The target is a PH domain-containing protein from Actinomycetes. Its site spans several strands, their neighbouring loops and helical segments that carry aromatic side chains.

Target sequence: MSTTDPEYVFEQVQIGKGLRPLAQHGFIVVDRGTLTLLDSERQPIDSGPVSQVVAKKIRFTGGKSVSLTVNGTKYNAAPGWGARGVFVLPGDSAHVKSAAEALLHLVAAGGGQSG

Starting minibinder, 87 residues: LKLVDVSGMSPEERYRYMRTLAEDYREVTERAAARGIDTDAMAEAGLDLAAPGEPARDFAIIVRQFVQLFPKVDPGDAILFLRAQAQ

Predicted starting complex, target first:
């Protein structure tokens, strides 16, 4: 019977603030109502209640990246994008779009704002 | 910045030019910061041609040029790739 709300982890997240890179292989963890951004060394970038997060699809990327406002600070994140090598040109990035959609849904499900 | 005709470039020339686009990305970011321009807005707007200011236009040119070098790459991937290269 009982449903348990699992931890959700997005891996290989390219995270930035504006145009500045913060992580090439970062993580986003959604666990027990808290959303946490982690850099490539798993060090916290920021963390806050999902219910206070604002998430917006970044339009021109075709839905591959999401603007996330956490504790009043705006970040951008492309979950799964970091799985490619540095010089490996993008060929198929449908999984990034799917992961970005999943992130938008998780923010909405946690009481945050998604657009 | 101006669009450069890349149609005659060899694979080696395209790779070399791609590296210069990564330098241009870094330079545009520095120029925007020096002028107090909100790079969060530039990142959100991306290639939105309504984006204000010369650094935003130069940013759009860099991304468009990258896609002309590698036509199967969509613009959002180009931005993410260039940011990785500019590190």
């Amino acid at each position: 019977m009982s449903t348990t709300d699992p931890e959700y982890v997005f891996e290989q997240v390219q995270i930035g603030k504006g145009l500045r890179p913060l992580a090439q292989h970062g993580f986003i963890v959604v666990d027990r109502g808290t959303l946490t951004l982690l850099d490539s060394e798993r060090q916290p970038i920021d963390s806050g209640p999902v219910s206070q997060v604002v998430a917006k699809k970044i339009r021109f990327t075709g839905g591959k990246s999401v603007s996330l406002t956490v504790n009043g600070t705006k970040y951008n994140a492309a979950p799964g994008w970091g799985a490619r090598g540095v010089f490996v040109l993008p060929g198929d990035s449908a999984h990034v779009k799917s992961a970005a959609e999943a992130l938008l849904h998780l923010v909405a499900a946690g009481g945050g704002q998604s657009g | 910045l101006k669009l450069v005709d890349v149609s005659g470039m060899s694979p080696e020339e395209r790779y070399r030019y791609m590296r210069t686009l990564a330098e241009d990305y870094r330079e545009v970011t520095e120029r925007a910061a020096a002028r107090g321009i909100d790079t969060d807005a530039m990142a959100e707007a991306g290639l939105d041609l309504a984006a204000p200011g010369e650094p935003a236009r130069d940013f759009a040119i860099i991304v468009r040029q990258f896609v002309q070098l590698f036509p199967k790459v969509d613009p959002g991937d180009a931005i993410l790739f260039l940011r990785a290269q500019a590190q």

All structures here are computed, and every verdict on binding reflects the predicted quality of the interface, untested by experiment.

At the start, the binder's first three helices gather around target Leu19, while its fourth reaches target Gln14, Phe60, Lys64 and Trp81. This design is the first running best, and each mutant is made from the running best and compared with it.

The first mutant combines Thr29→Met, Glu44→Asp and Ala84→Ser. Thr29 in helix 1 rests on target Leu19, Glu44 in helix 2 grazes target Phe60, and Ala84 in helix 4 brushes target Gln14 and Gln24. Expected binding is about the same, and the mutations are not kept. The binder adopts a different pose, with Asp44 forming a salt bridge to target Arg20, Ser84 meeting target Trp81 and Met29 lacking a steady partner. Gains and losses may cancel.

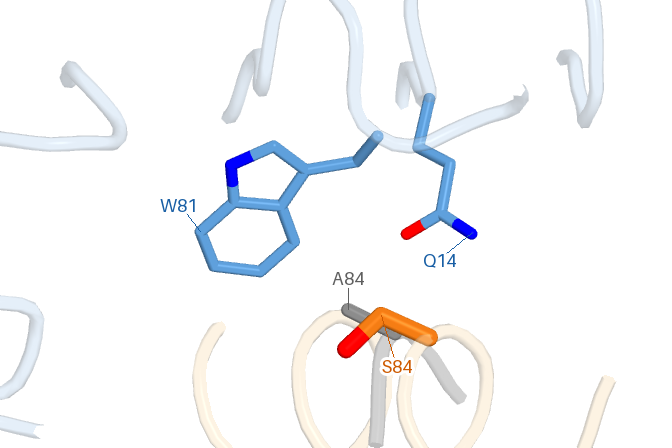
Ala84→Ser near target Gln14 and Trp81, with the old binder laid onto the new pose, the old side chain gray, the new one orange and target residues blue. Throughout, dashed lines are the polar contacts of just the one model drawn; some don't hold up in repeat predictions, and the text doesn't count them.

Next come Asp48→Trp, Leu80→Met and Phe81→Val. Loop residue Asp48 has no steady contact, while in helix 4 Leu80 lies against target Gln14, Ala78 and Trp81, and Phe81 against target Trp81, Leu89 and Pro90. The mutant is expected to be a weaker binder. It cannot be placed reliably; disturbed packing around target Trp81 is one possible cause.

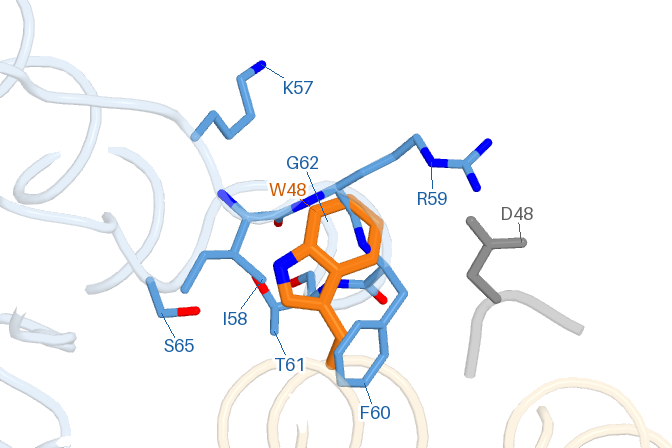
Asp48→Trp laid onto the earlier pose, near target Lys57, Arg59 and Phe60.

Tyr25→Glu replaces a helix 1 ring that covers target Leu19 and hydrogen-bonds to its backbone. A weaker binder is expected, with no dependable pose. Glutamate probably supplies neither the broad nonpolar face nor the hydrogen-bond donor of tyrosine.

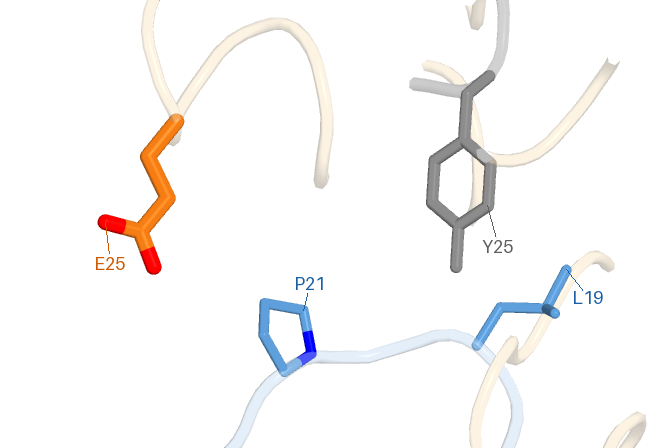
Tyr25→Glu laid onto the earlier pose, beside target Leu19 and Pro21.

Tyr25→Arg puts a positive charge at the same contact with target Leu19. This too is expected to be a weaker binder, and its placement is uncertain. Since both charges fare poorly, the aromatic ring likely matters.

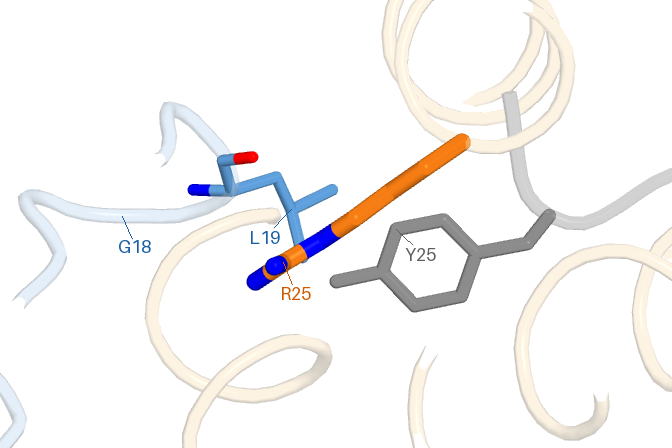
Tyr25→Arg beside target Gly18 and Leu19.

Ala45→Trp, Leu47→Trp and Ala84→Thr come together. Ala45 in helix 2 has no steady partner, loop residue Leu47 leans on target Phe60, and Ala84 skims target Gln14 and Gln24. The expectation is a weaker binder. No clear pose emerges, perhaps because two tryptophans are hard to accommodate, though neither is tested alone.

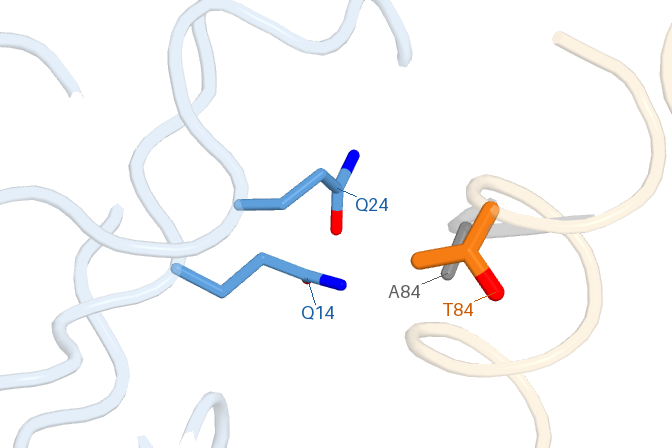
Ala84→Thr laid onto the earlier pose, near target Gln14 and Gln24.

Another mutant joins Ala43→Leu, Asp77→Glu and Ala84→Asn. Ala43 in helix 2 touches target Leu19, and Ala84 has only its glancing contacts. Asp77 in helix 4 forms a salt bridge with target Lys64 and hydrogen bonds with target Trp81 and Ser93. This is expected to be a far stronger binder, and it becomes the running best with all three mutations. Leu43 reaches target Asn76, Glu77 keeps the links to target Lys64 and Ser93, and Asn84 hydrogen-bonds to target Gln14. Longer side chains may span the interface better, but the credit cannot be divided.

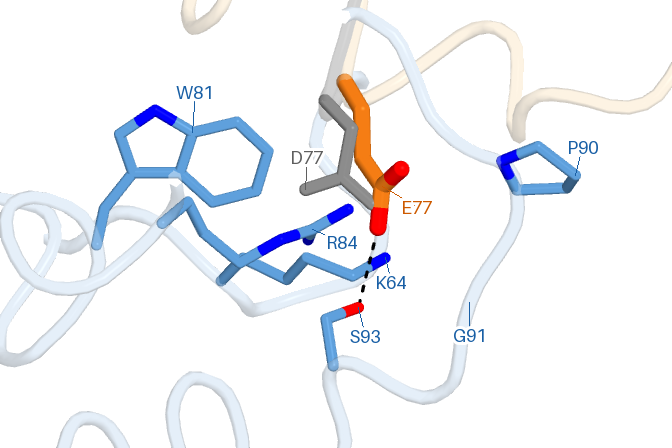
Asp77→Glu among target Lys64, Trp81, Pro90 and Ser93.

Gly46→His, Leu47→Met and Glu77→Leu alter two loop residues beside target Phe60 and the acid paired with target Lys64. A far weaker binder is expected. No reliable pose shows why, but leucine cannot form the salt bridge, and the loop changes may add to the cost.

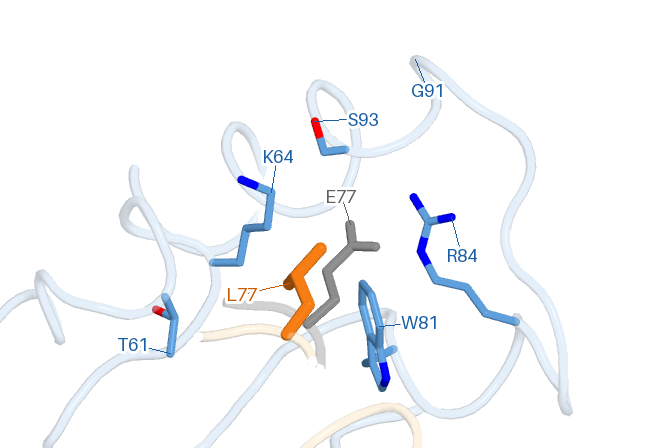
Glu77→Leu near target Lys64, Trp81 and Ser93.

Pro75→Trp changes a residue at the start of helix 4 that only grazes target Phe60. The mutant is expected to be a weaker binder. Trp75 does settle against that ring, but hydrogen bonds from Tyr15 to the target's Val88 backbone and from Asn84 to target Gln14 disappear. Its bulk may unsettle the fit elsewhere.

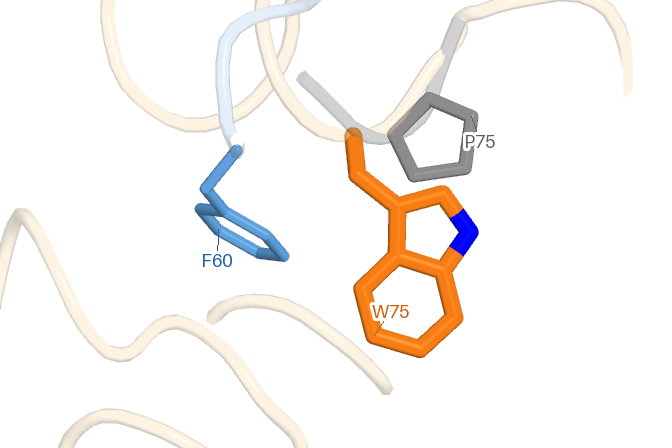
Pro75→Trp beside target Phe60.

Ile79→Phe exchanges a helix 4 side chain already lying against target Phe60. It is expected to give a far stronger binder and is carried forward in the new running best. Phe79 keeps that contact, and binder Phe59 joins it. Asp40 gains a salt bridge to target Lys17 and Leu43 meets target Gly18, although contacts with target Val88 are lost. An aromatic ring plausibly fills the space beside target Phe60 better than branched isoleucine.

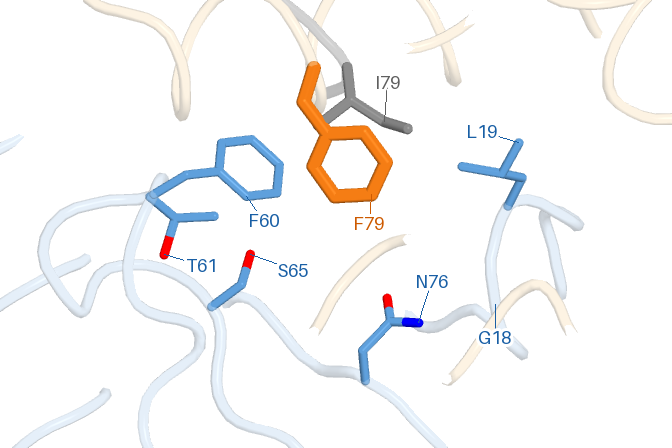
Ile79→Phe among target Gly18, Leu19, Phe60 and Asn76.

Gly46→Ile adds a side chain where the binder's loop just skims target Phe60. The expected result is a far weaker binder. Ile46 contacts the ring, but binder Phe59 loses it, and binder Phe70 and Val73 leave target Leu89 and Pro90. The loop may need glycine's small size or backbone freedom, which would also fit the earlier histidine mutant.

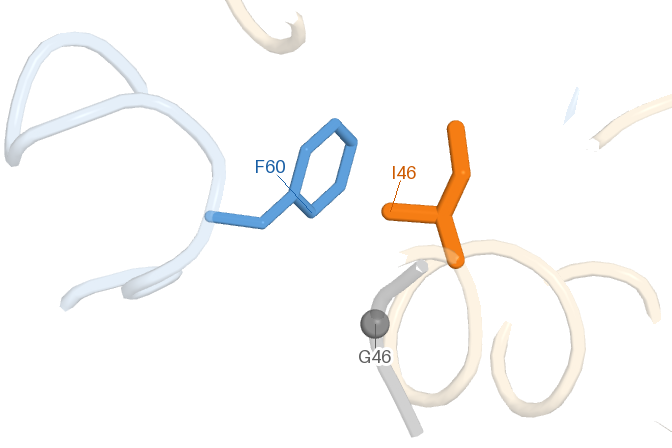
Gly46→Ile beside target Phe60.

Glu44→Asp, now alone, shortens an acid that pairs with target Lys74 in the running best. Predicted binding is essentially unchanged, and Glu44 stays. Aspartate makes the same salt bridge, suggesting that either length serves.

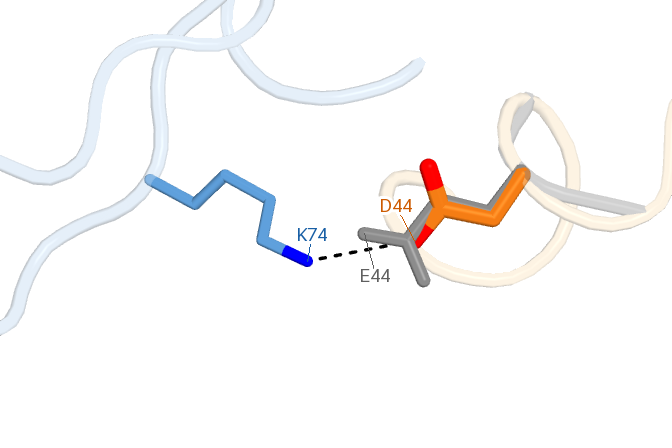
Glu44→Asp beside target Lys74.

Tyr15→Leu, Val28→Phe and Gly76→Leu follow. In helix 1, Tyr15 rests on target Leu89 and Val28 brushes target Leu19, while Gly76 in helix 4 lightly touches target Phe60, Thr61 and Lys64. This mutant is expected to be a far weaker binder and has no trustworthy pose. Crowding where glycine sat is plausible, but either other mutation could contribute.

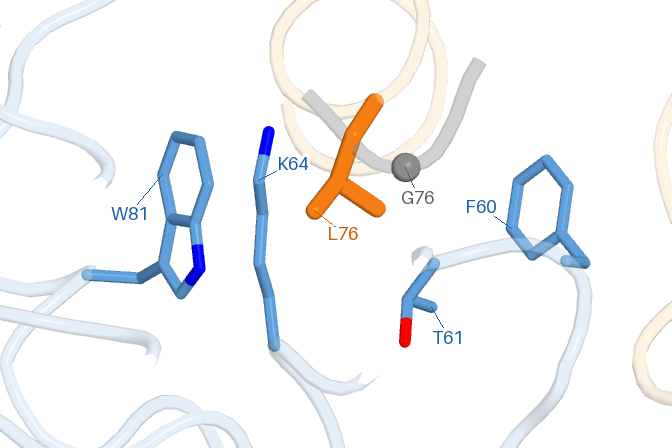
Gly76→Leu near target Phe60, Thr61, Lys64 and Trp81.

The next mutant carries Thr39→Ala, Asn84→Asp and Gln87→Ala. Thr39 in helix 2 sits against target Gly18 and Leu19, hydrogen-bonding to the latter's backbone; Asn84 touches target Gln24, and terminal Gln87 touches target Pro21. A far weaker binder is expected. Asp84 gains hydrogen bonds and Ala87 stays in contact, but Ala39 loses target Leu19, and the salt bridges to target Lys17 and Lys74 vanish. A loosened helix 2 may outweigh the new bonds.

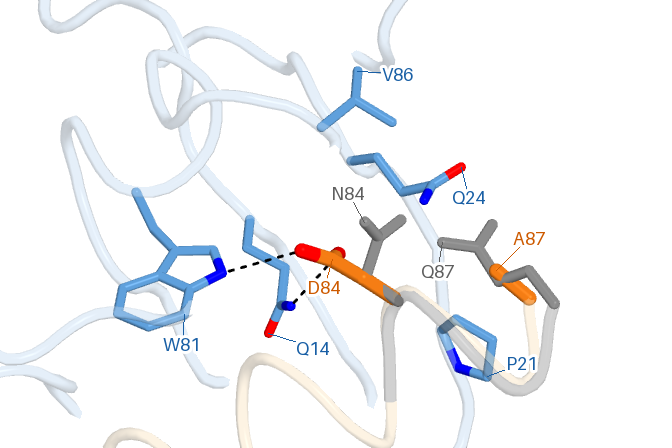
Asn84→Asp and Gln87→Ala near target Gln14, Pro21, Gln24 and Trp81.

Pro75→Ile, Phe81→Val and Arg83→Gln all fall in helix 4. Pro75 grazes target Phe60, Phe81 lies on target Pro90, and Arg83 hydrogen-bonds to the target's Gln14, Asn76 and Gly18 backbone. The mutant is expected to bind about as well, leaving the running best unchanged. Ile75 meets target Phe60, Val81 meets target Trp81, and Gln83 keeps arginine's hydrogen-bond partners. Those bonds may matter more than the charge.

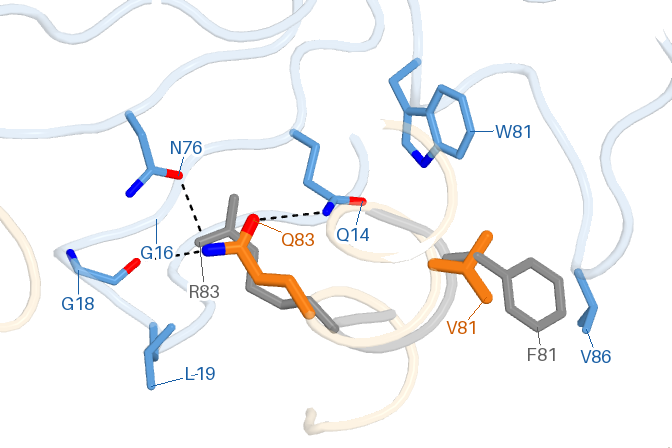
Arg83→Gln and Phe81→Val near target Gln14, Gly18, Asn76 and Trp81.

Phe70→Tyr, Arg83→His and Asn84→Thr alter a loop contact with target Leu89, that same hydrogen-bond network and a contact with target Gln24. This is expected to be a far weaker binder. The pose shifts, Tyr70 moves to target Val88, and Thr84 bonds to target Gln14 and Gln24. His83 keeps target Gln14 but loses target Asn76 and Gly18, so its shorter reach may be part of the cause.

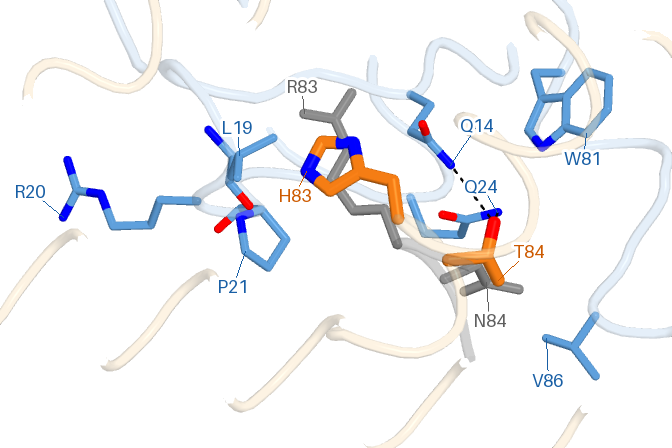
Arg83→His and Asn84→Thr near target Gln14, Pro21, Gln24 and Val86.

Asp40→Glu, Met42→Asp and Leu47→Ala change helix 2 and the following loop. Asp40 engages target Lys17, Gly18 and Lys74, Met42 skims target Leu19, and Leu47 leans on target Phe60. The combination is expected to be a far weaker binder. Glu40 keeps a bond to the target's Gly18 backbone but loses the salt bridge, and Ala47 scarcely reaches target Phe60. Both losses may count, as may the charge of Asp42 near nonpolar target Leu19.

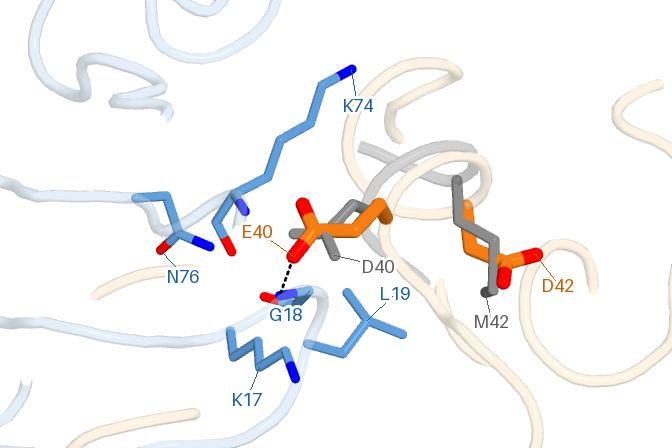
Asp40→Glu and Met42→Asp near target Lys17, Gly18, Leu19 and Lys74.

The best design overall carries Ala43→Leu, Asp77→Glu, Ile79→Phe and Ala84→Asn. Its interface is confidently modelled, and it is expected to be a far stronger binder than the start.

Final sequence: LKLVDVSGMSPEERYRYMRTLAEDYREVTERAAARGIDTDAMLEAGLDLAAPGEPARDFAIIVRQFVQLFPKVDPGEAFLFLRNQAQ

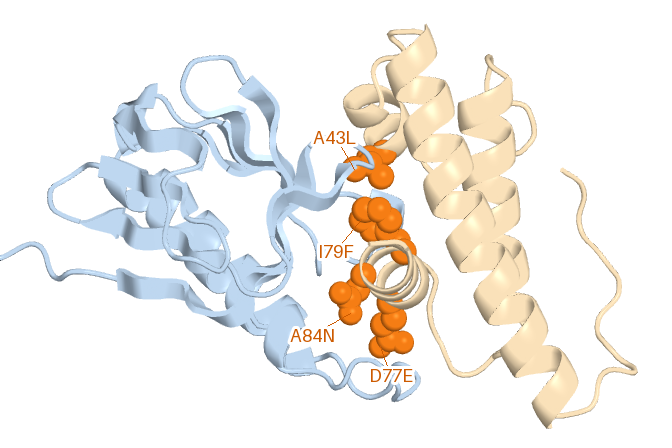
The final complex, with the target pale blue, the binder pale orange and side chains that differ from the start as orange spheres.

The predictions favor a binder that surrounds target Leu19 and Phe60 with nonpolar surface, supplied by aromatic Tyr25, Phe59 and Phe79 and aliphatic Leu43 and Leu47. Single mutations support Tyr25 and Phe79 most directly. Binder Leu80 extends this packing to target Trp81.

Around that core, they favor acids at binder positions 40, 44 and 74, facing target Lys17, Lys74 and Lys64 respectively. Hydrogen bonds come from Thr39 to the target's Leu19 backbone, from Glu77 to target Ser93, and from a long polar residue at 83, arginine or perhaps glutamine, to target Gln14, Gly18 and Asn76. They disfavor charge at binder position 25, bulk at 46, tryptophan at 75 and, less certainly, bulk at 76 or a nonpolar residue at 77. An added contact with target Phe60 is not enough by itself, and should be judged by what happens across the rest of the interface.